# Varying a nanobody against a broad-specificity NMP kinase

The target was a broad-specificity NMP kinase from Paenibacillaceae.

Target sequence: MTFPLFIVAGTSGSGKTTVSYEVQKVLGVGFNVYDMDTIVVKQDFQTACNNWIRIAYHNALGGNTTILFGAVPYPYNVFVCDHFHHFDQLHYLLLHCNQDTRNQRLTERGGWTPNGIQQTIAYGEKQYAEFKRANFPIINTTDTPVTQVAEQIKEWVLKPEG

Starting nanobody, numbered sequentially along the chain: EVQLLESGGGEVQPGGSLRLSCAASGFIFVVFYYSWYRQAPGKQREWVSTIKINGSTEYAESVKGRFTISRDNAKNTLYLQMSSLRAEDTAVYYCATLPSSVPHVREESNVLYWGQGTLVTVKP

This is the structural model for those sequences.
């Protein structure tokens, strides 16, 4: 018996964390929404990743769908996790915002150097181009209220493409 | 730039074996399903096999038990191990990329990227 897995990707500054909390509020019974960063200790992303896939499998056995917000496959390599073989479908979506908005969000968050912000912006643009080429869904978070982004994700989860 | 490059084709006697490879670049390899298709001269291209993100596999009835699809996520490479080859296996073999969310993996219209193909000839 295999299950679907839902991944909302995005690099720092894409709105991933804030949106994840709102998506948790709007999805209701039958769904569990997590930000993968919340259990990372000492930058051990792979241990956190293994634990999230174990939780997702446990939720699936109970009839619940899990949505993980996190940068898959790097640093979160879900594909080598012990229980990943229970998931045969991956619904993969990108949260993306323009460069100015990402710069503003990372600056307001603090703890980022200007060079670190520029590297993150460049990576986000490469990721956007890659998702477009692959025809993966992308939700634009530039100037879009968090509640509206969360509703778009809810619609995607409830009526996934394919 | 997205690239799928097949290799390993050639001539083989009936009952022989070949291993096809498909090297992928320019996209996130691990998040896709992969398929092999083949096209014999004068015929429509047909589905051969699919491997999913969790490693589960499906095969066309005509190749079950003789062909094995596999993927190496560390090397961004898809493989097709062919054994007990028959004259009717003669075809150009193509690797193909599919989204990992499609419900029907055998539908050619779901393919996103195609390789250029590699010729397998099984001598009479």
């Amino acid at each position: 018996m295999t299950f679907p897995l839902f991944i909302v990707a995005g690099t720092s500054g894409s709105g991933k964390t804030t949106v994840s909390y709102e998506v948790q509020k709007v999805l209701g019974v039958g769904f569990n929404v997590y930000d993968m960063d919340t259990i990372v200790v000492k930058q051990d992303f792979q241990t956190a990743c293994n634990n999230w896939i174990r939780i997702a499998y446990h939720n699936a056995l109970g009839g619940n769908t899990t949505i993980l917000f996190g940068a898959v496959p790097y640093p979160y390599n879900v594909f080598v996790c012990d229980h990943f073989h229970h998931f045969d479908q991956l619904h993969y979506l990108l949260l993306h915002c323009n460069q100015d908005t990402r710069n503003q969000r990372l600056t307001e968050r603090g703890g980022w150097t200007p060079n670190g912000i520029q590297q993150t912006i460049a990576y986000g643009e490469k990721q956007y181009a890659e998702f477009k080429r692959a025809n993966f869904p992308i939700i634009n978070t530039t100037d879009t209220p968090v509640t509206q982004v969360a509703e778009q994700i809810k619609e995607w989860v409830l009526k996934p493409e394919g | 730039e997205v690239q799928l490059l097949e290799s390993g084709g050639g001539e083989v006697q009936p009952g022989g074996s070949l291993r096809l490879s498909c090297a992928a670049s320019g996209f996130i390899f691990v998040v896709f399903y992969y398929s092999w298709y083949r096209q014999a001269p004068g015929k429509q291209r047909e589905w051969v096999s699919t491997i999913k993100i969790n490693g589960s596999t499906e095969y066309a009835e005509s190749v079950k038990g003789r062909f094995t699809i596999s993927r190496d996520n560390a090397k961004n490479t898809l493989y097709l191990q062919m054994s007990s080859l028959r004259a009717e296996d003669t075809a150009v073999y193509y690797c193909a990329t599919l989204p990992s969310s499609v419900p029907h993996v055998r539908e050619e219209s779901n393919v996103l990227y195609w390789g250029q193909g590699t010729l397998v000839t099984v001598k009479p």

All structures and binding outcomes here were computed, and none was measured.

## Trial 1: K52R

K52R, in CDR2, had lower predicted affinity than the starting design, which remained the reference. Both lysine and arginine formed a salt bridge with Asp88, in a target loop, so the contacts did not explain the drop. Keeping the positive charge was evidently not enough.

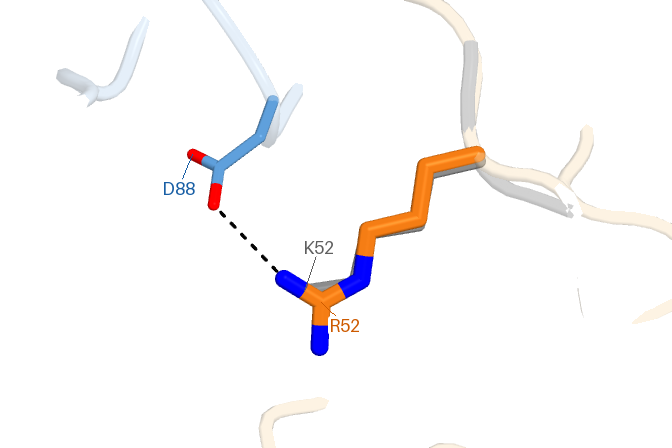
K52R beside target Asp88, with the old side chain in gray, the new one in orange and the target in blue. Only one of the repeated predictions is pictured each time, with dashes for its possible hydrogen bonds; only those that persist from model to model count as bonds in the text.

## Trial 2: I28T

The CDR1 mutation I28T was predicted to strengthen binding, and this variant became the reference. Isoleucine had rested against the target's Pro73 and helical Glu130. Threonine kept the proline contact and hydrogen-bonded to Glu130 through both backbone and side chain, so a small hydroxyl-bearing residue probably suited that carboxylate better. Elsewhere, nanobody Val2 gained contact with target Arg133, while nanobody Tyr113 lost its hydrogen bond to that residue's backbone.

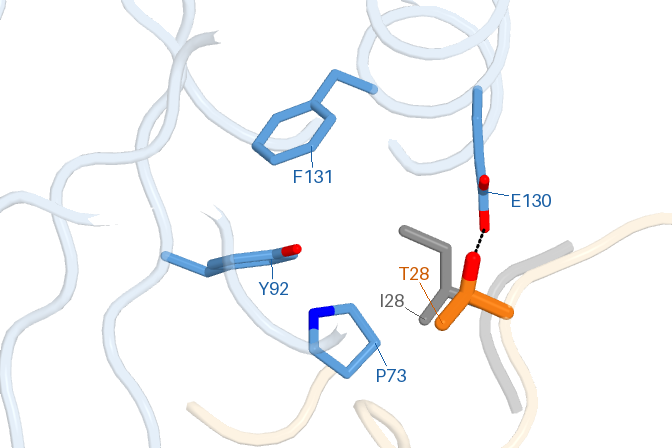
I28T among target Pro73, Tyr92, Glu130 and Phe131.

## Trial 3: T28V

With T28V, predicted affinity was far lower. Valine still touched target Pro73, but the hydrogen bonds to Glu130 disappeared, and the return of nanobody Tyr113's bond to target Arg133 did not compensate. Valine is nearly threonine's shape, with a methyl in place of the hydroxyl, so the comparison pointed to the hydroxyl as the useful feature.

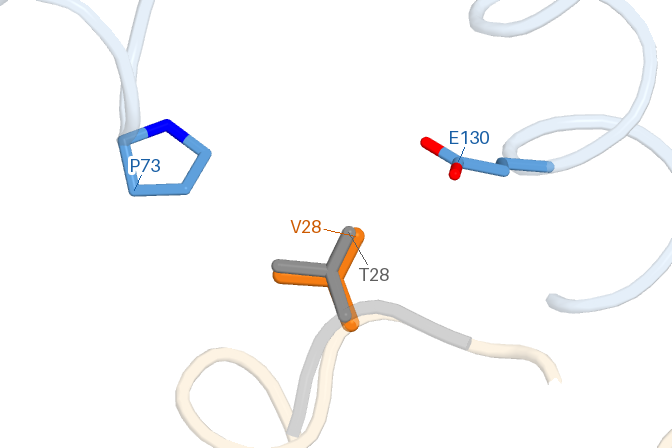
T28V with target Pro73 and Glu130.

## Trial 4: V30I+N54D

V30I+N54D, spanning CDR1 and CDR2, was predicted to destabilize the complex greatly. Val30 had sat against target Pro73 and Phe79, while Asn54 lay along His85, Phe87 and Asp88, hydrogen-bonding to the His85 backbone.

The variant was modelled in a different pose. Ile30 only grazed target Phe136, and Asp54 formed a salt bridge with Arg133 close to the like-charged Glu130. Losing asparagine's hydrogen-bond donor may have disfavored the original pose, but the two mutations could not be separated.

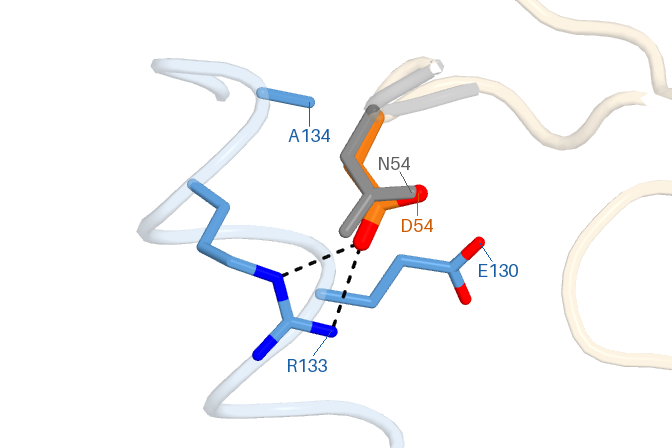
N54D near target Glu130, Arg133 and Ala134, with the old binder laid onto the new pose.

## Trial 5: S100W

S100W, in CDR3, was far inferior by the score. Ser100 had paired backbone to backbone with Leu90, on a target strand, and its hydroxyl also bonded to the Leu90 backbone. The tryptophan variant could not be placed reliably. A bulky ring plausibly had no room where the two chains ran so close.

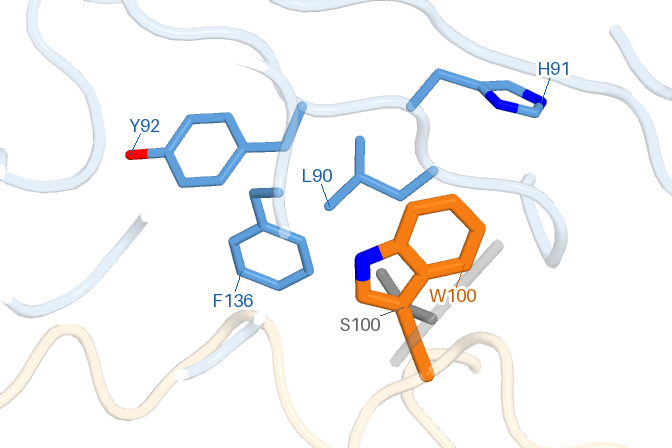
S100W with target Leu90, His91, Tyr92 and Phe136.

## Trial 6: I53L+L112Y

Together, I53L+L112Y were predicted to weaken binding sharply. Ile53 in CDR2 had contacted target Phe84, Asp88, Gln89 and Leu90, and Leu112 in CDR3 had leaned on Ala134 in a target helix. No dependable pose emerged, leaving it unclear whether the altered branching at 53, the larger ring at 112 or both were responsible.

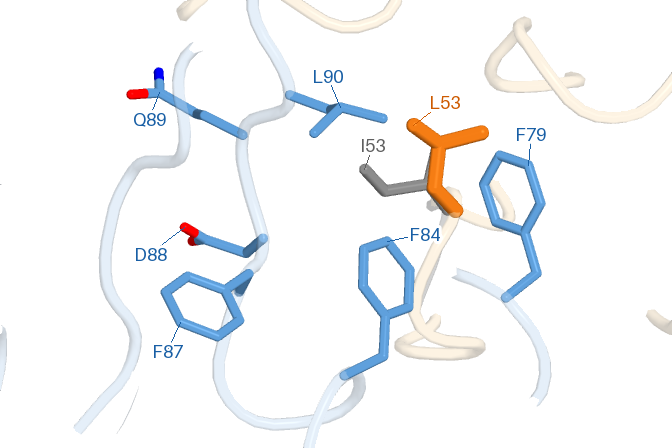
I53L amid target Phe79, Phe84 and Phe87 through Leu90.

## Trial 7: S100M

Predicted affinity was also much lower with S100M. Methionine lay against target Leu90 and Tyr92, but serine's hydrogen bonds to Leu90 were gone. Nanobody Val31 lost contact with Leu90 too, and target Asp88 lost both its salt bridge with Lys52 and its contact with Ile53. Hydrophobic packing apparently could not replace close pairing with the strand.

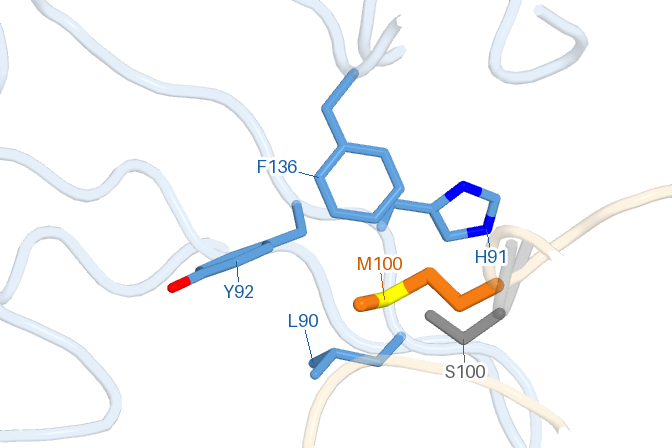
S100M beside target Leu90, His91, Tyr92 and Phe136.

## Trial 8: G26Y

G26Y, in CDR1, was predicted to destabilize the complex severely. The glycine backbone had hydrogen-bonded to Arg133 on a target helix, whereas the variant had no trustworthy placement. Glycine permits backbone angles and close approaches that other residues resist, and either property might have mattered here.

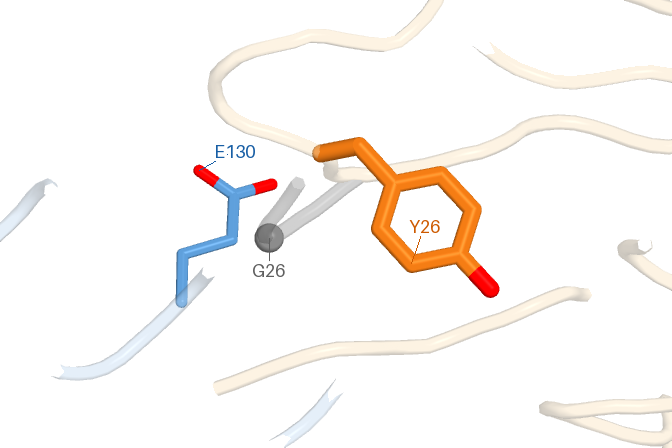
G26Y near target Glu130.

## Trial 9: S101L

The CDR3 mutation S101L gave far lower predicted affinity. Ser101 had touched target His91 and made a backbone hydrogen bond to Gln89, extending the strand contact of its neighbor Ser100. With leucine the pose was uncertain, perhaps because the larger side chain kept CDR3 from lying along that strand.

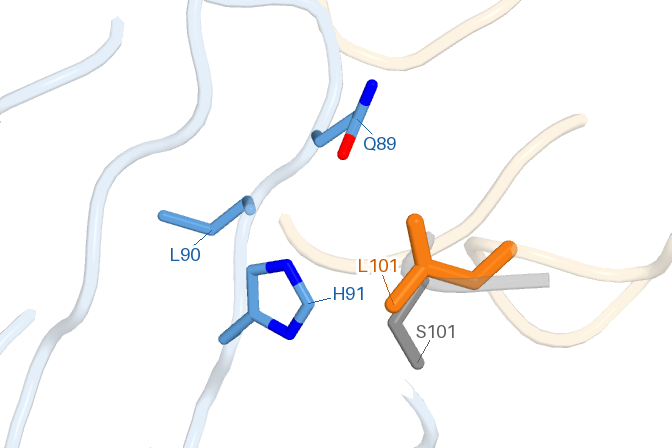
S101L alongside target Gln89, Leu90 and His91.

## Trial 10: L112F

By the score, L112F was far inferior to the reference. Phenylalanine retained leucine's contact with target Ala134 and added one with Asn135, so the contacts offered no clear explanation. The rigid ring may have fitted this part of CDR3 less comfortably, despite touching more of the target.

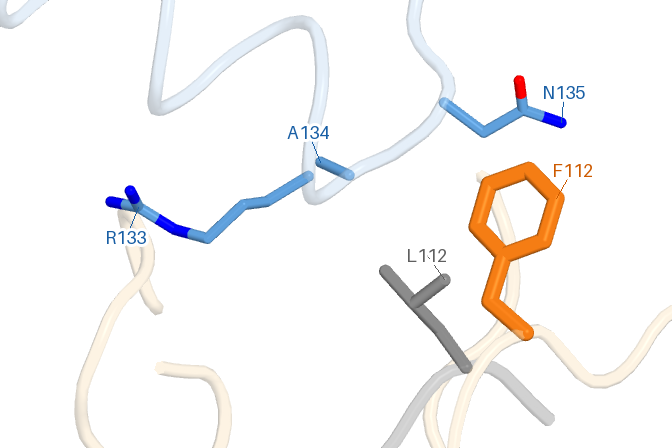
L112F with target Arg133, Ala134 and Asn135.

## Trial 11: Y113E

Y113E, at the end of CDR3, was predicted to weaken binding greatly. Tyr113 had only brushed target Arg133 and Ala134, yet the glutamate variant found no reliable pose, even with a positive arginine nearby. Such light contact did not account for the loss. The tyrosine might instead have supported the nanobody's own loop structure.

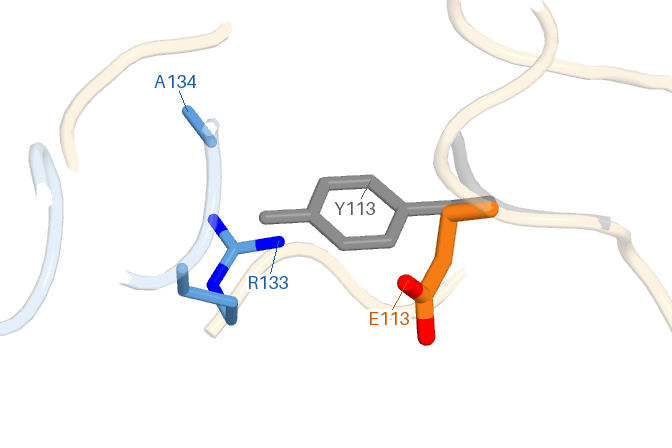
Y113E beside target Arg133 and Ala134.

## Trial 12: L112A

L112A left predicted affinity far lower. Unlike leucine, which reached target Ala134, alanine made no lasting contact, and nanobody Val2 also came away from target Arg133. Since both alanine and phenylalanine fared poorly, position 112 seemed to need something close to leucine's size and shape.

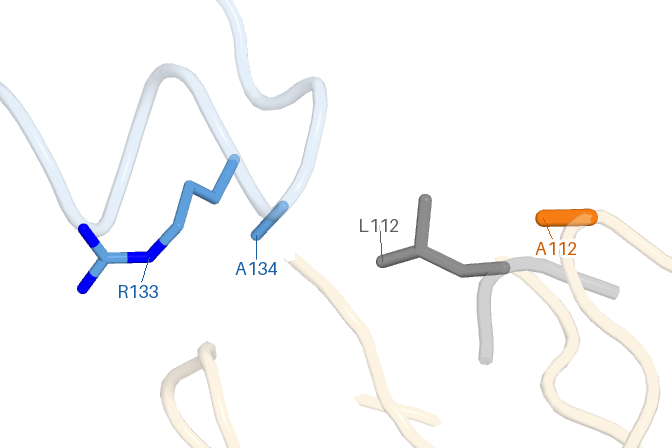
L112A near target Arg133 and Ala134.

## Trial 13: V31A

In CDR1, V31A was predicted to destabilize the complex substantially. Val31 had occupied a largely hydrophobic patch formed by target Phe79, Leu90, Tyr92 and Phe136. The alanine variant could not be positioned with confidence, suggesting that a lone methyl group covered too little of this surface.

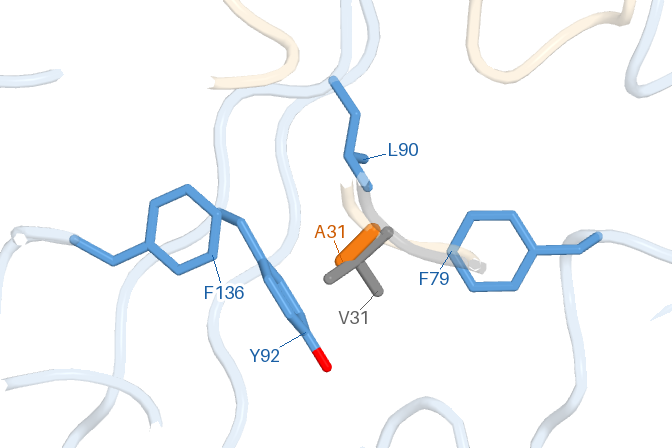
V31A among target Phe79, Leu90, Tyr92 and Phe136.

## Trial 14: Y34H+I53V

Y34H+I53V had higher predicted affinity, and both mutations joined I28T in the reference. Neither tyrosine nor histidine at CDR1 position 34 contacted the target consistently. At position 53, valine kept target Phe84, Asp88 and Leu90, gave up Gln89 and gained Phe79.

Nanobody Pro99 and Tyr113 also settled against target Phe136 and Arg133, respectively, while Val31 lost its contact with target Leu90. The smaller side chains may have let the loops seat differently, but neither mutation was tested alone, so the gain belonged to the pair.

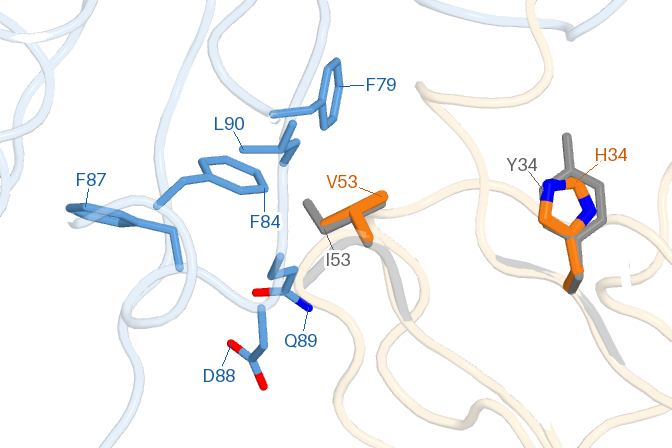
Y34H+I53V with target Phe79, Phe84 and Phe87 through Leu90.

## Trial 15: V31M

V31M was predicted to stabilize the complex and was carried into the reference. Valine had been touching target Phe79 and Tyr92. Methionine kept both, reached Val72 and Pro73 in a target loop, and made a backbone hydrogen bond to Tyr92. Its long, flexible side chain probably filled the hydrophobic patch more fully, consistent with alanine's poor showing.

In CDR3, Ser100 gained packing against target Leu90 and Val102 gained a backbone hydrogen bond to Gln89, although Val53 in CDR2 lost touch with Leu90.

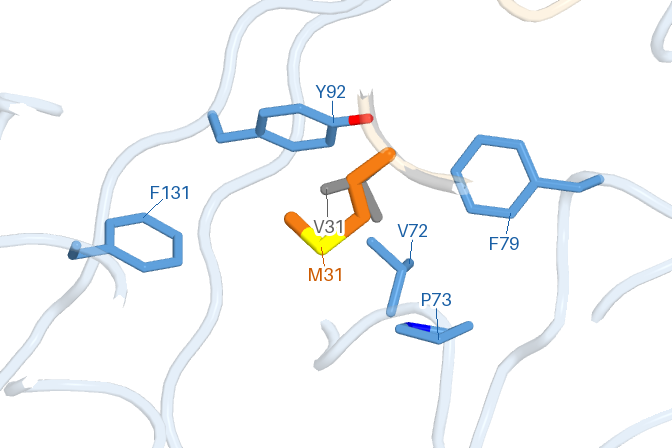
V31M among target Val72, Pro73, Phe79, Tyr92 and Phe131.

## Trial 16: V30I+M31V

V30I+M31V was inferior by the score. Ile30 touched target Pro73 and Phe79 just as valine had. Back at valine, position 31 lost target Val72 and Pro73 but kept the backbone hydrogen bond to Tyr92, which therefore did not require methionine. Target Leu90 regained contact with nanobody Val53 and lost its packing with Ser100. The shorter reach at 31 was a likely cause, though Ile30 may have contributed.

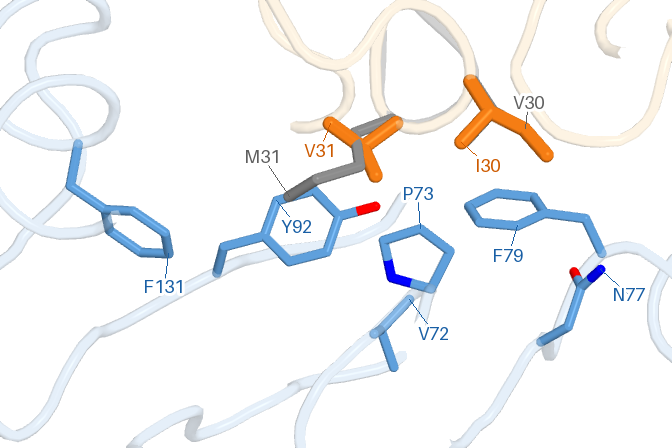
V30I+M31V with target Val72, Pro73, Asn77, Phe79, Tyr92 and Phe131.

## Trial 17: S56R

Predicted affinity was essentially unchanged by S56R, in CDR2, so the reference kept serine. Ser56 had only skimmed target Asp88, whereas arginine reached target Thr2, and nanobody Asn54 added a hydrogen bond to the backbone of target Phe87. These extra contacts brought no clear benefit, as might be expected at the rim of an interface.

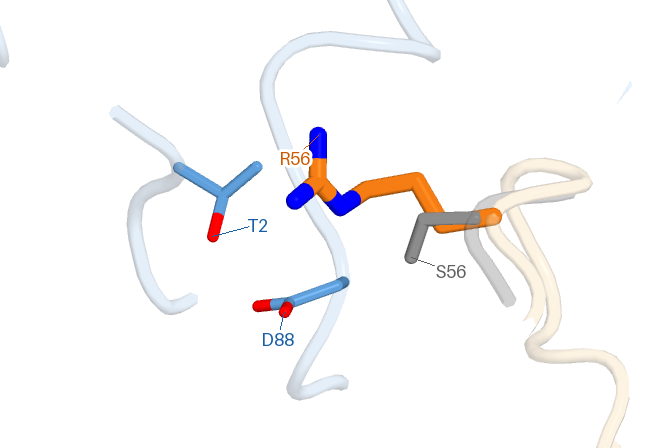
S56R near target Thr2 and Asp88.

## Trial 18: K52N

K52N was predicted to weaken binding and was not kept. Lysine had both packed against target Asp88 and formed a salt bridge with it, while the shorter, neutral asparagine scarcely reached it. Nanobody Tyr33 and Val53 also stopped packing against Asp88, as did Ser100 against Leu90, although Asn54 gained a bond to the target's Phe87 backbone. Taken with K52R, this suggested that lysine's shape mattered along with its charge.

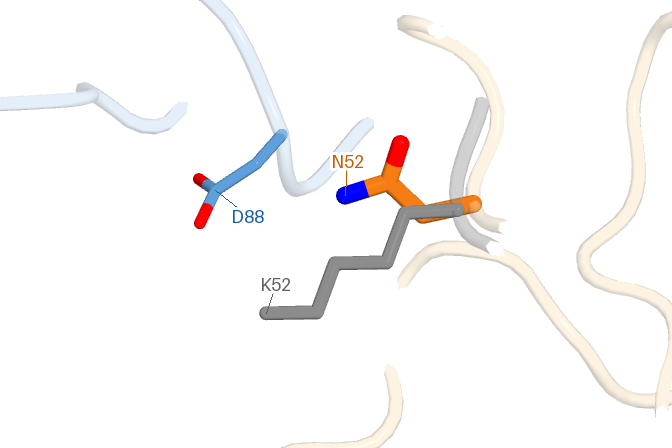
K52N beside target Asp88.

## The resulting design

The best design overall came from trial 15 and carried I28T+V31M+Y34H+I53V. Its predicted affinity was far higher than that of the starting nanobody, and its interface was modelled with confidence.

Final sequence: EVQLLESGGGEVQPGGSLRLSCAASGFTFVMFYHSWYRQAPGKQREWVSTIKVNGSTEYAESVKGRFTISRDNAKNTLYLQMSSLRAEDTAVYYCATLPSSVPHVREESNVLYWGQGTLVTVKP

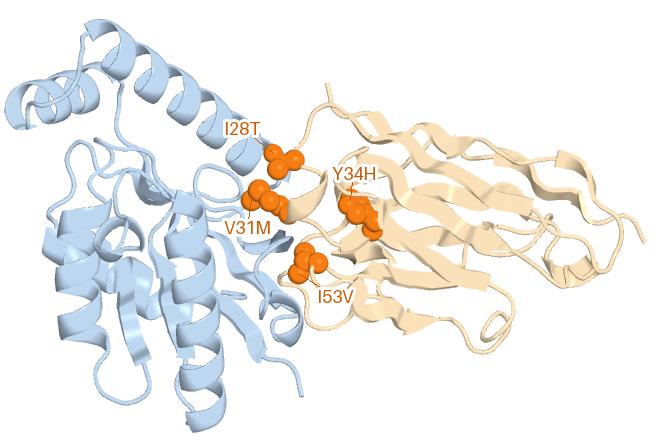
The whole final complex, with the target in pale blue, the nanobody in pale orange and the side chains that differ from the start as orange spheres.

## What this target wants from a binder

In CDR1, the predictions favored hydrophobic coverage with polar contacts alongside. A long, flexible Met31 spanned target Val72, Pro73, Phe79 and Tyr92, flanked by Val30 and by Phe32, which met target Ala134 and Phe136. Position 28 did best with threonine's hydroxyl facing target Glu130, and position 26 with glycine next to Arg133.

Around target Asp88, they favored lysine at 52 for the salt bridge, with Tyr33 and Asn54 hydrogen-bonding to the target backbone. Valine at 53, facing target Phe79 and Phe84, was favored in combination with histidine at 34. In CDR3, small serines at 100 and 101 suited the target strand from Gln89 to His91, while Leu112 and Tyr113 suited the helix at Ala134 and Arg133.

The predictions argued against bulk at nanobody positions 26, 100 and 101, a nonpolar residue at 28, a shorter side chain at 31, and arginine or asparagine at 52. They also disfavored alanine or phenylalanine at 112, glutamate at 113, and the pairs V30I+N54D and I53L+L112Y. Extra contacts alone were a poor guide: the favored designs extended hydrophobic packing while keeping the hydrogen bonds to the target's strand and to Glu130.